Nanobody recognition of a DUF2917 protein

The target was a DUF2917 domain-containing protein from Inhella gelatinilytica. Its site lay mostly on β-strands, mixing valines and tryptophans with charged side chains.

Target sequence: MLQPRQVWRHRVQRAEKLSVRSGRLWLTREGSLDAPAEDRVLEAGQALFLREGQDWVVEALRPAVFDLRG

Starting nanobody: QVQLVESGGGLVQAGGSLRLSCAASGFISNIVILHWYRQAPGKEREWVAAIAYKGGYTHYADSVKGRFTISRDNAKNTVYLQMNSLKPEDTAVYYCNVNAAKPGELATQYWGQGTQVTVSA

Computed backbone of the complex, before any changes:
Amino acid sequence: MLQPRQVWRHRVQRAEKLSVRSGRLWLTREGSLDAPAEDRVLEAGQALFLREGQDWVVEALRPAVFDLRG
Amino acid sequence: QVQLVESGGGLVQAGGSLRLSCAASGFISNIVILHWYRQAPGKEREWVAAIAYKGGYTHYADSVKGRFTISRDNAKNTVYLQMNSLKPEDTAVYYCNVNAAKPGELATQYWGQGTQVTVSA
Repeated sequence: MLQPRQVWRHRVQRAEKLSVRSGRLWLTREGSLDAPAEDRVLEAGQALFLREGQDWVVEALRPAVFDLRG
Repeated sequence: QVQLVESGGGLVQAGGSLRLSCAASGFISNIVILHWYRQAPGKEREWVAAIAYKGGYTHYADSVKGRFTISRDNAKNTVYLQMNSLKPEDTAVYYCNVNAAKPGELATQYWGQGTQVTVSA
């Protein structure tokens, strides 16, 4: 769970799915050879696949509960 | 440690413009997000705008969208807040706030001392 405006930096060690259970998350990452830079805003019920080696910055725009599944 | 210095505040008439600067120094390599906040007398501190250091993506509070622009000059380690079409309601002390984190960490927040913006009718 992240509190409002709390920021977490997540290095993805193996492919995983981030799913938002409640709240709102803002996720950003820099680009790589395989993919351009990206930002996403996820609401409850939305998910994002995270790839091994990616370095995501995650901020809660509202109090947020999410899970990570490999 | 990260040190932040805001500048660019002042007195301006409604409809005018100001540009605020937030210069970061110290151990700045892990800054990942910078926010601008503001606090008017007798009110709670209010989030205004954010810029992500990775990709340069930005977000704004609804009250300032279309009027304020946040930007970053990497070479100077400085983030700006361009404030156009200023209203008396924008009167506040403006603070920059950075979030710094190594991979895998919750960020540590650092705050500047603030710069006063006063918008006269």

All structures and binding outcomes were computational predictions, and none was measured. Numbering ran sequentially along each chain, without an antibody scheme. Each step mutated the best nanobody so far, called the reference.

The first step made Y57G+G104N. In CDR2, Tyr57 had rested on target Thr28 and Ala37 through Asp39; in CDR3, Gly104 had shared a backbone hydrogen bond with target Arg9. Predicted affinity rose, and this became the reference. Gly57 gave up most of tyrosine's contacts, while Asn104 lay against target Arg11 and hydrogen-bonded to its backbone, a plausible source of the gain.

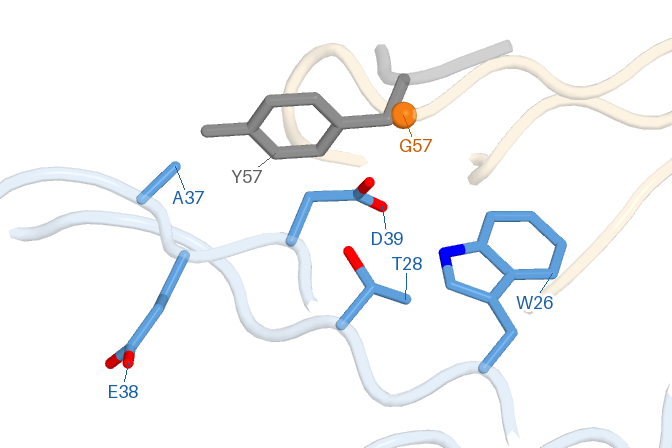
Y57G, with the old side chain gray, the new residue orange, and target Trp26, Thr28 and Ala37 through Asp39 blue. Here and below, any dashes link polar atoms that lie close in one sampled model; some don't hold up in repeat predictions, and the text doesn't count them.

Next came V32D+N104G. Val32, in CDR1, had touched target Val57, and Asn104 had held target Arg11. Predicted affinity fell sharply. Asp32 formed a salt bridge with target Arg9, but Gly104 lost Arg11. That loss, or placing a charge against valine, may have outweighed the bridge.

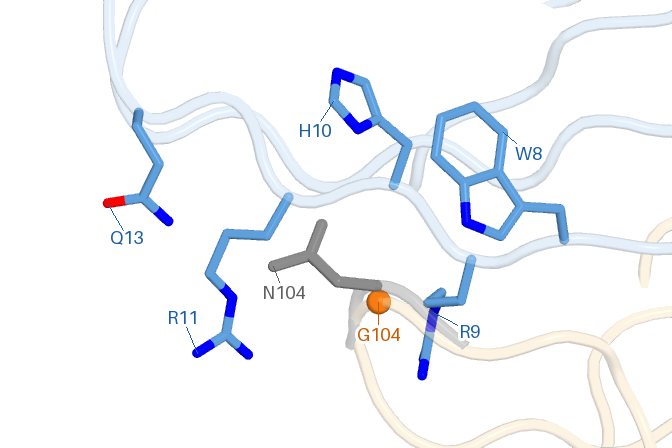
N104G beside target Arg9, His10 and Arg11.

N104F alone replaced the asparagine bonded to target Arg11. It was predicted to impair binding. The ring reached target Arg11 and Gln13 but could not reproduce the hydrogen bond, suggesting that polarity mattered more than added surface.

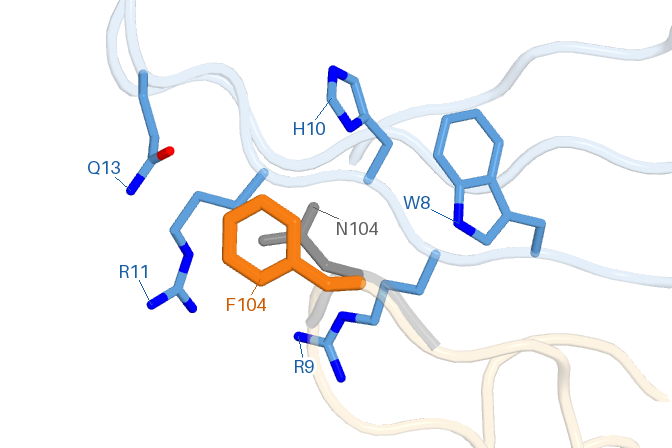
N104F beside target Arg9, Arg11 and Gln13.

E105Y altered a CDR3 residue paired backbone to backbone with target Arg9. Predicted affinity was essentially unchanged, and the reference stayed. Tyr105 kept the bond, which apparently did not require glutamate.

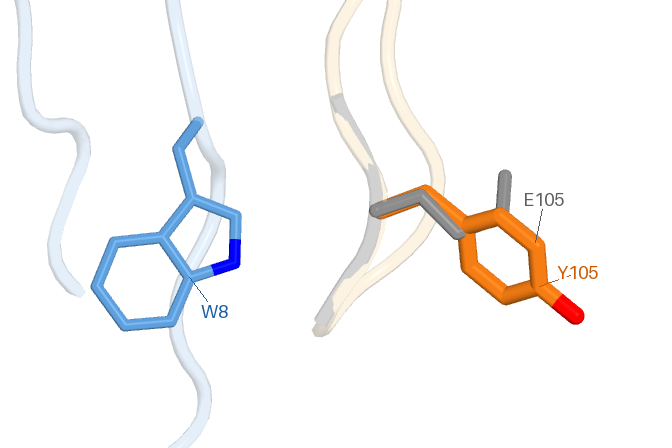
E105Y beside target Trp8.

N99F enlarged a CDR3 side chain that had leaned on target Val7. Predicted affinity fell. Phe99 also reached target Arg5, while binder Lys54 lost its salt bridge to target Glu30. That bridge had vanished harmlessly with E105Y, so the contacts left the decline unexplained.

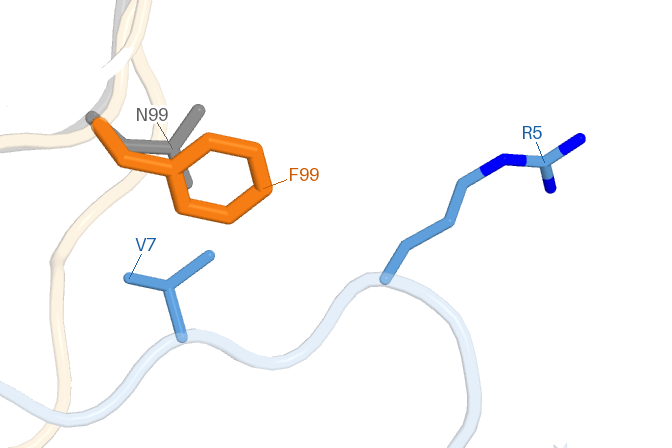
N99F beside target Arg5 and Val7.

In I51R+A101L, the CDR2 isoleucine had only grazed target Trp26, whereas the CDR3 alanine had touched and hydrogen-bonded to target Arg9. The pair was predicted to impair binding severely. Arg51 stayed peripheral, and Leu101 spread onto target Val7 and Trp8. Leucine may have crowded the strand, or arginine disturbed the nanobody's own packing.

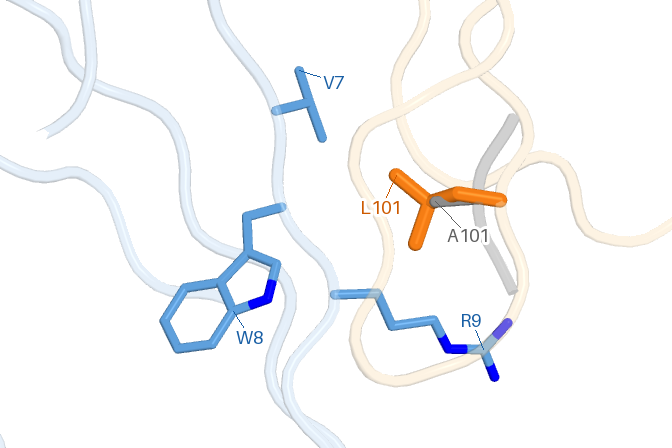
A101L beside target Val7, Trp8 and Arg9.

A101L+E105Q changed two residues whose backbones had bonded to target Arg9. Predicted affinity fell steeply. Leu101 again reached target Val7, and Gln105 lost its backbone bond. The recurrence cast suspicion on bulk at binder position 101, although leucine was never tested alone.

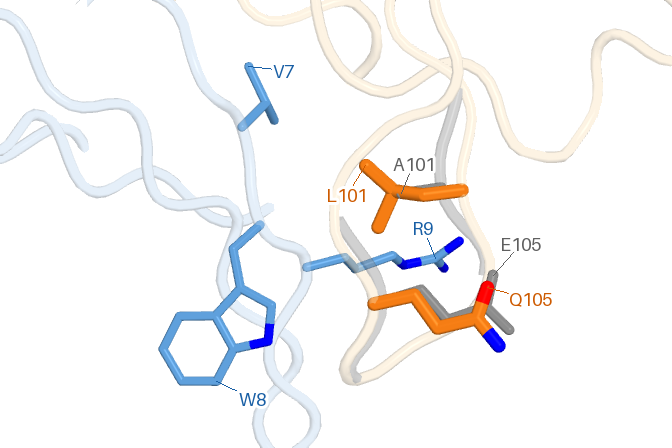
A101L+E105Q beside target Val7, Trp8 and Arg9.

G56P replaced a CDR2 glycine that had made no lasting contact. The mutation was predicted to improve binding and entered the reference. Pro56 settled against target Ala37, Glu38 and Asp39, and its backbone hydrogen-bonded to target Thr28. The ring probably steadied the loop while covering the patch binder Tyr57 had once occupied.

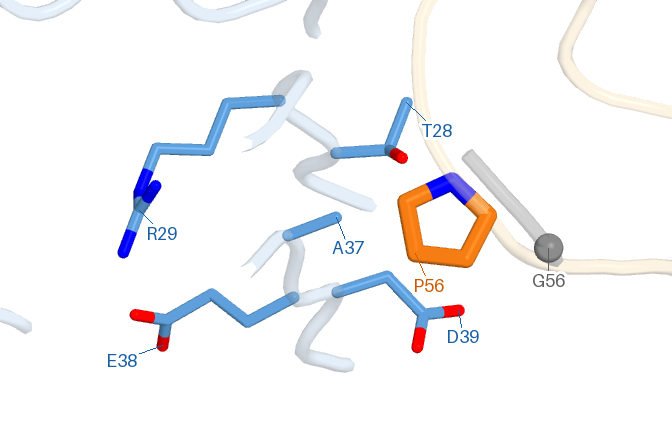
G56P beside target Thr28 and Ala37 through Asp39.

P103I+L106V followed in CDR3, where proline had touched target Arg9 and Arg11, and leucine target Trp8. Predicted affinity held about level, leaving the reference in place. Ile103 kept both arginines, and Val106 traded Trp8 for target Gln6, perhaps an even exchange.

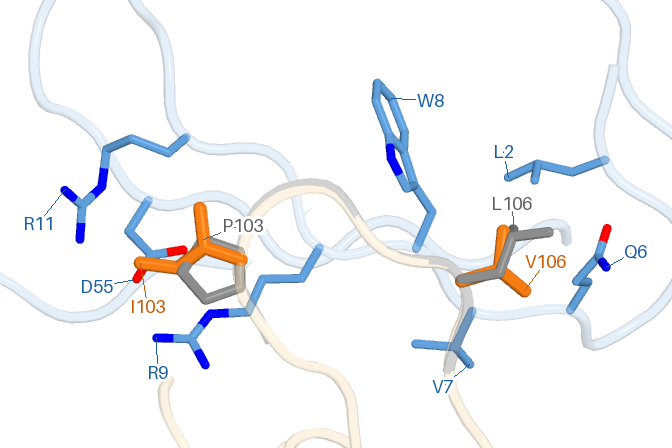
P103I+L106V beside target Gln6, Trp8, Arg9 and Arg11.

G57R+E105Q replaced a glycine that had skimmed target Trp26 and Asp39, and the glutamate bonded to the backbone of target Arg9. A large fall in predicted affinity followed. Arg57 formed a salt bridge with Asp39 and Gln105 kept its bond, but binder Asn30 and Lys54 lost contact with Arg9. Arginine may have displaced the loops, though glutamine, present in an earlier steep fall, could not be cleared.

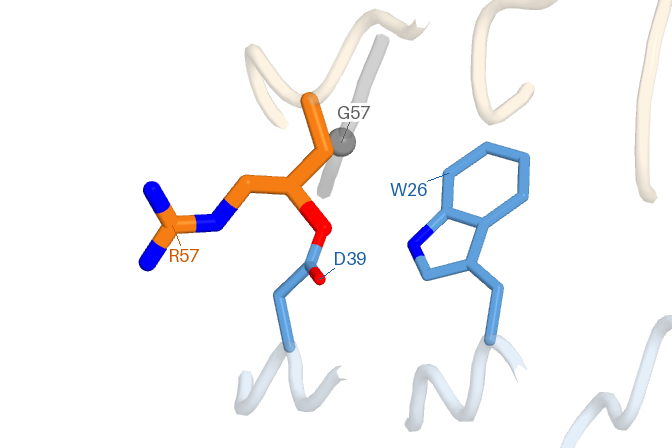
G57R beside target Trp26 and Asp39.

The next step was L106F+A107L. Leu106 had rested on target Trp8, and Ala107 had paired with the backbone of target Val7. These mutations were predicted to impair binding greatly. Phe106 found no stable partner, and Leu107 touched Val7 without the hydrogen bond, suggesting that the added bulk pried the strands apart.

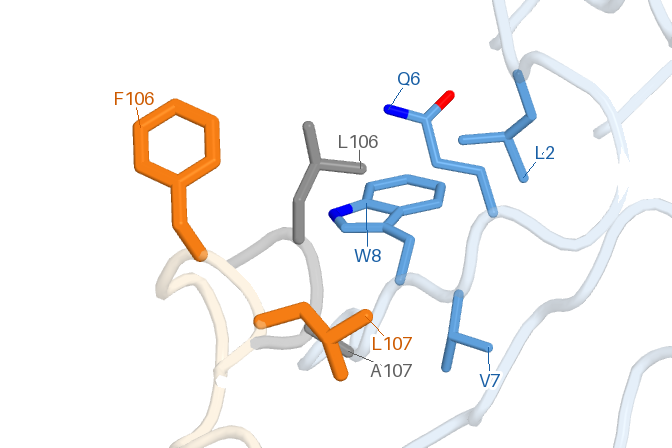
L106F+A107L beside target Gln6, Val7 and Trp8.

N104I removed the amide from a residue then hydrogen-bonded to target His10 and Arg11. Predicted affinity fell. Ile104 still touched Arg11 and paired with target Arg9, but lost those two bonds. As with phenylalanine, nonpolar contact seemed a poor substitute.

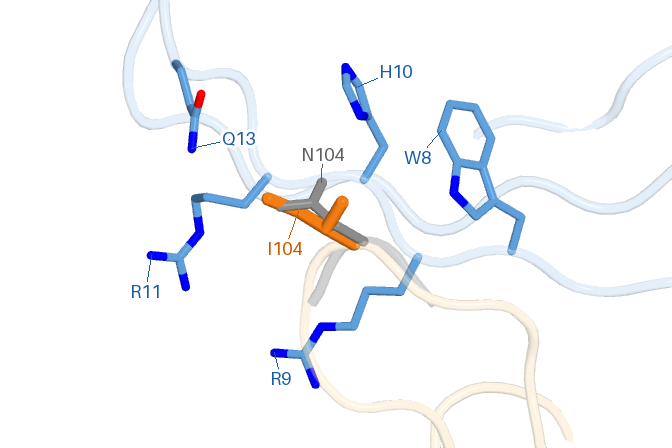
N104I beside target Arg9, His10 and Arg11.

With N99G+P103N, the outgoing asparagine had touched target Val7, and the proline target Arg9 and Arg11. The combination was predicted to impair binding. Gly99 lost Val7, while Asn103 gained a hydrogen bond to Arg9. Lost packing or a more flexible CDR3 could have been responsible.

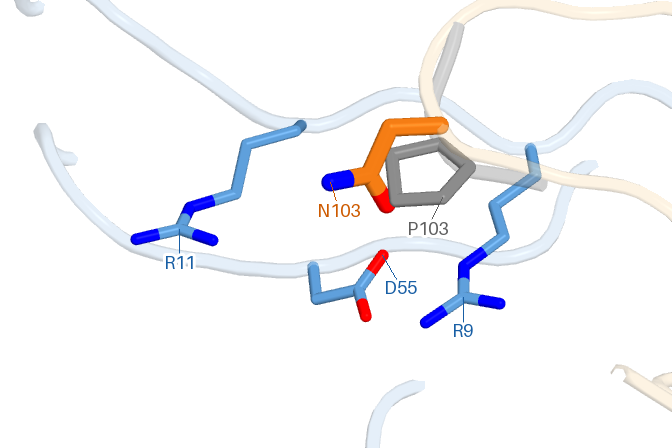
P103N beside target Arg9, Arg11 and Asp55.

K54F+G55T changed CDR2. Lys54 had bridged to target Glu30 and Asp55 near the like-charged Arg9, while the glycine had made only glancing contacts. Predicted affinity scarcely moved, and the reference was retained. Phe54 lay on target Glu30 and Val57, and Thr55 hydrogen-bonded to target Asp39, perhaps offsetting the lost bridges and binder Pro56's lost hydrogen bond.

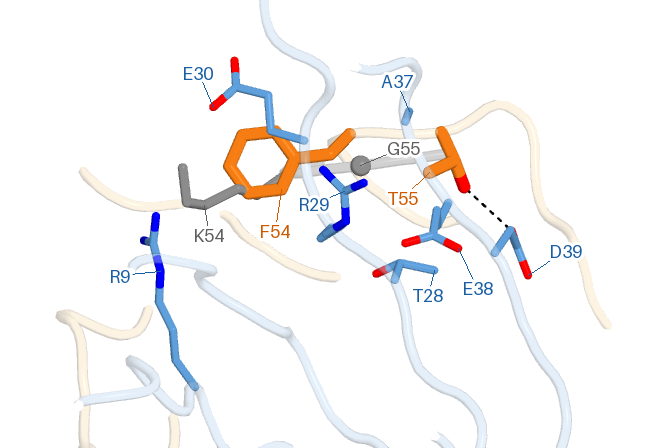
K54F+G55T beside target Arg9, Thr28, Glu30 and Asp39.

Y53F+L106I altered a CDR2 tyrosine without persistent contacts and the leucine on target Trp8. Predicted affinity rose, making this the reference. Phe53 merely brushed target Glu30, while Ile106 touched both Gln6 and Trp8 of the target. Isoleucine may have fitted better, but the two contributions were not separated.

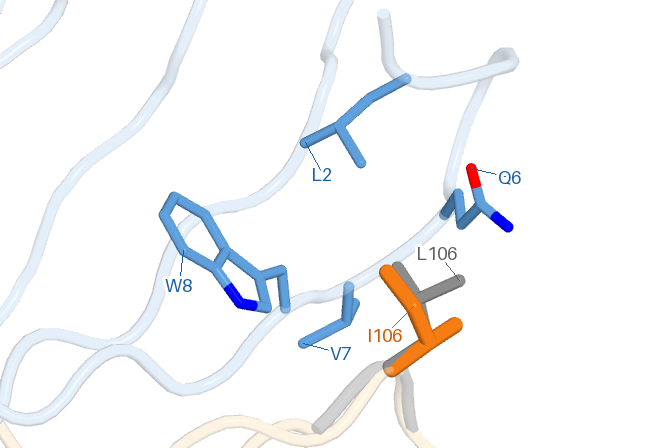
L106I beside target Gln6 and Trp8.

I33F+T58I came next. In CDR1, Ile33 had nestled among target Val7, Trp26, Val57 and Glu59; in CDR2, Thr58 had hardly reached Trp26. Predicted affinity fell a long way. Ile58 remained marginal, while Phe33 extended to target Thr28, which lost its bond to binder Pro56. The ring was possibly too large for this patch.

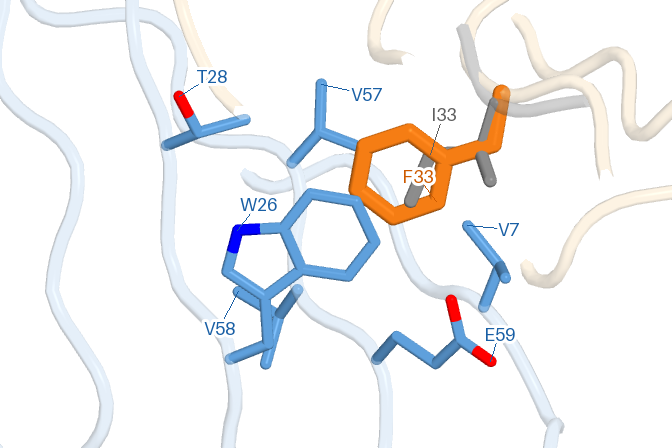
I33F beside target Val7, Trp26, Thr28, Val57 and Glu59.

P56G+I106M replaced the proline against target Thr28 and Ala37 through Asp39, and the isoleucine on target Gln6 and Trp8. This step was predicted to impair binding. Met106 added target Leu2, but Gly56 surrendered nearly all its contacts. Because proline had helped on its own, its removal was the likelier cause.

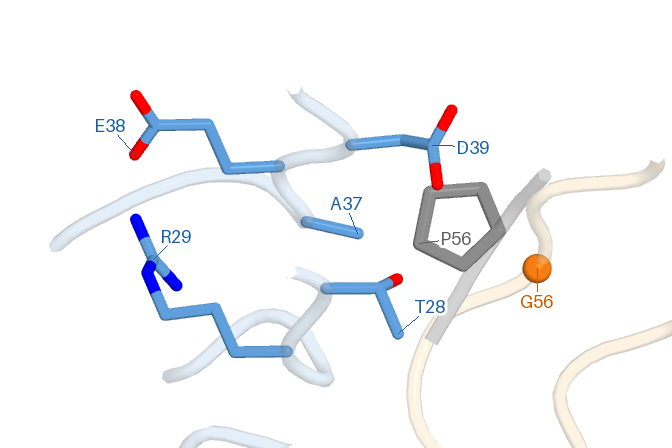
P56G beside target Thr28 and Ala37 through Asp39.

The best design therefore carried Y53F+G56P+Y57G+G104N+L106I. Its predicted affinity stood far above that of the starting nanobody, and its interface was modelled with confidence.

Final nanobody: QVQLVESGGGLVQAGGSLRLSCAASGFISNIVILHWYRQAPGKEREWVAAIAFKGPGTHYADSVKGRFTISRDNAKNTVYLQMNSLKPEDTAVYYCNVNAAKPNEIATQYWGQGTQVTVSA

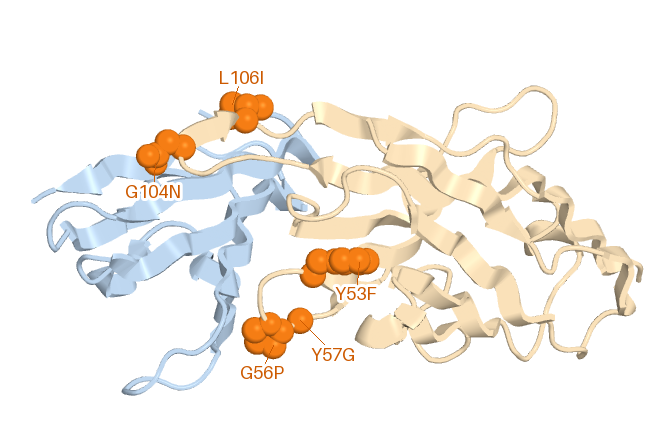
The final complex, with the target pale blue, the nanobody pale orange and side chains differing from the start as orange spheres.

Against this target, the predictions favored a CDR3 running along the strand from target Val7 to Arg11, held by the backbones of binder residues 101, 104, 105 and 107. Asparagine at 104 added hydrogen bonds that nonpolar replacements lacked. Alanine at 101 and 107 and a branched aliphatic residue at 106 appeared to suit this arrangement, and replacing binder Asn99 never helped. Elsewhere, the predictions favored binder Ile33 on the patch around target Trp26, and binder Pro56 against target Thr28 and Ala37 through Asp39, with glycine following it.

The changes to avoid, mostly inferred from paired mutations, were extra bulk at binder positions 33, 101 and 107, aspartate at 32, arginine at 57 and possibly glutamine at 105. An added salt bridge or broader contact did not ensure a rise in predicted affinity; preserving backbone pairing and close fit seemed the better guide.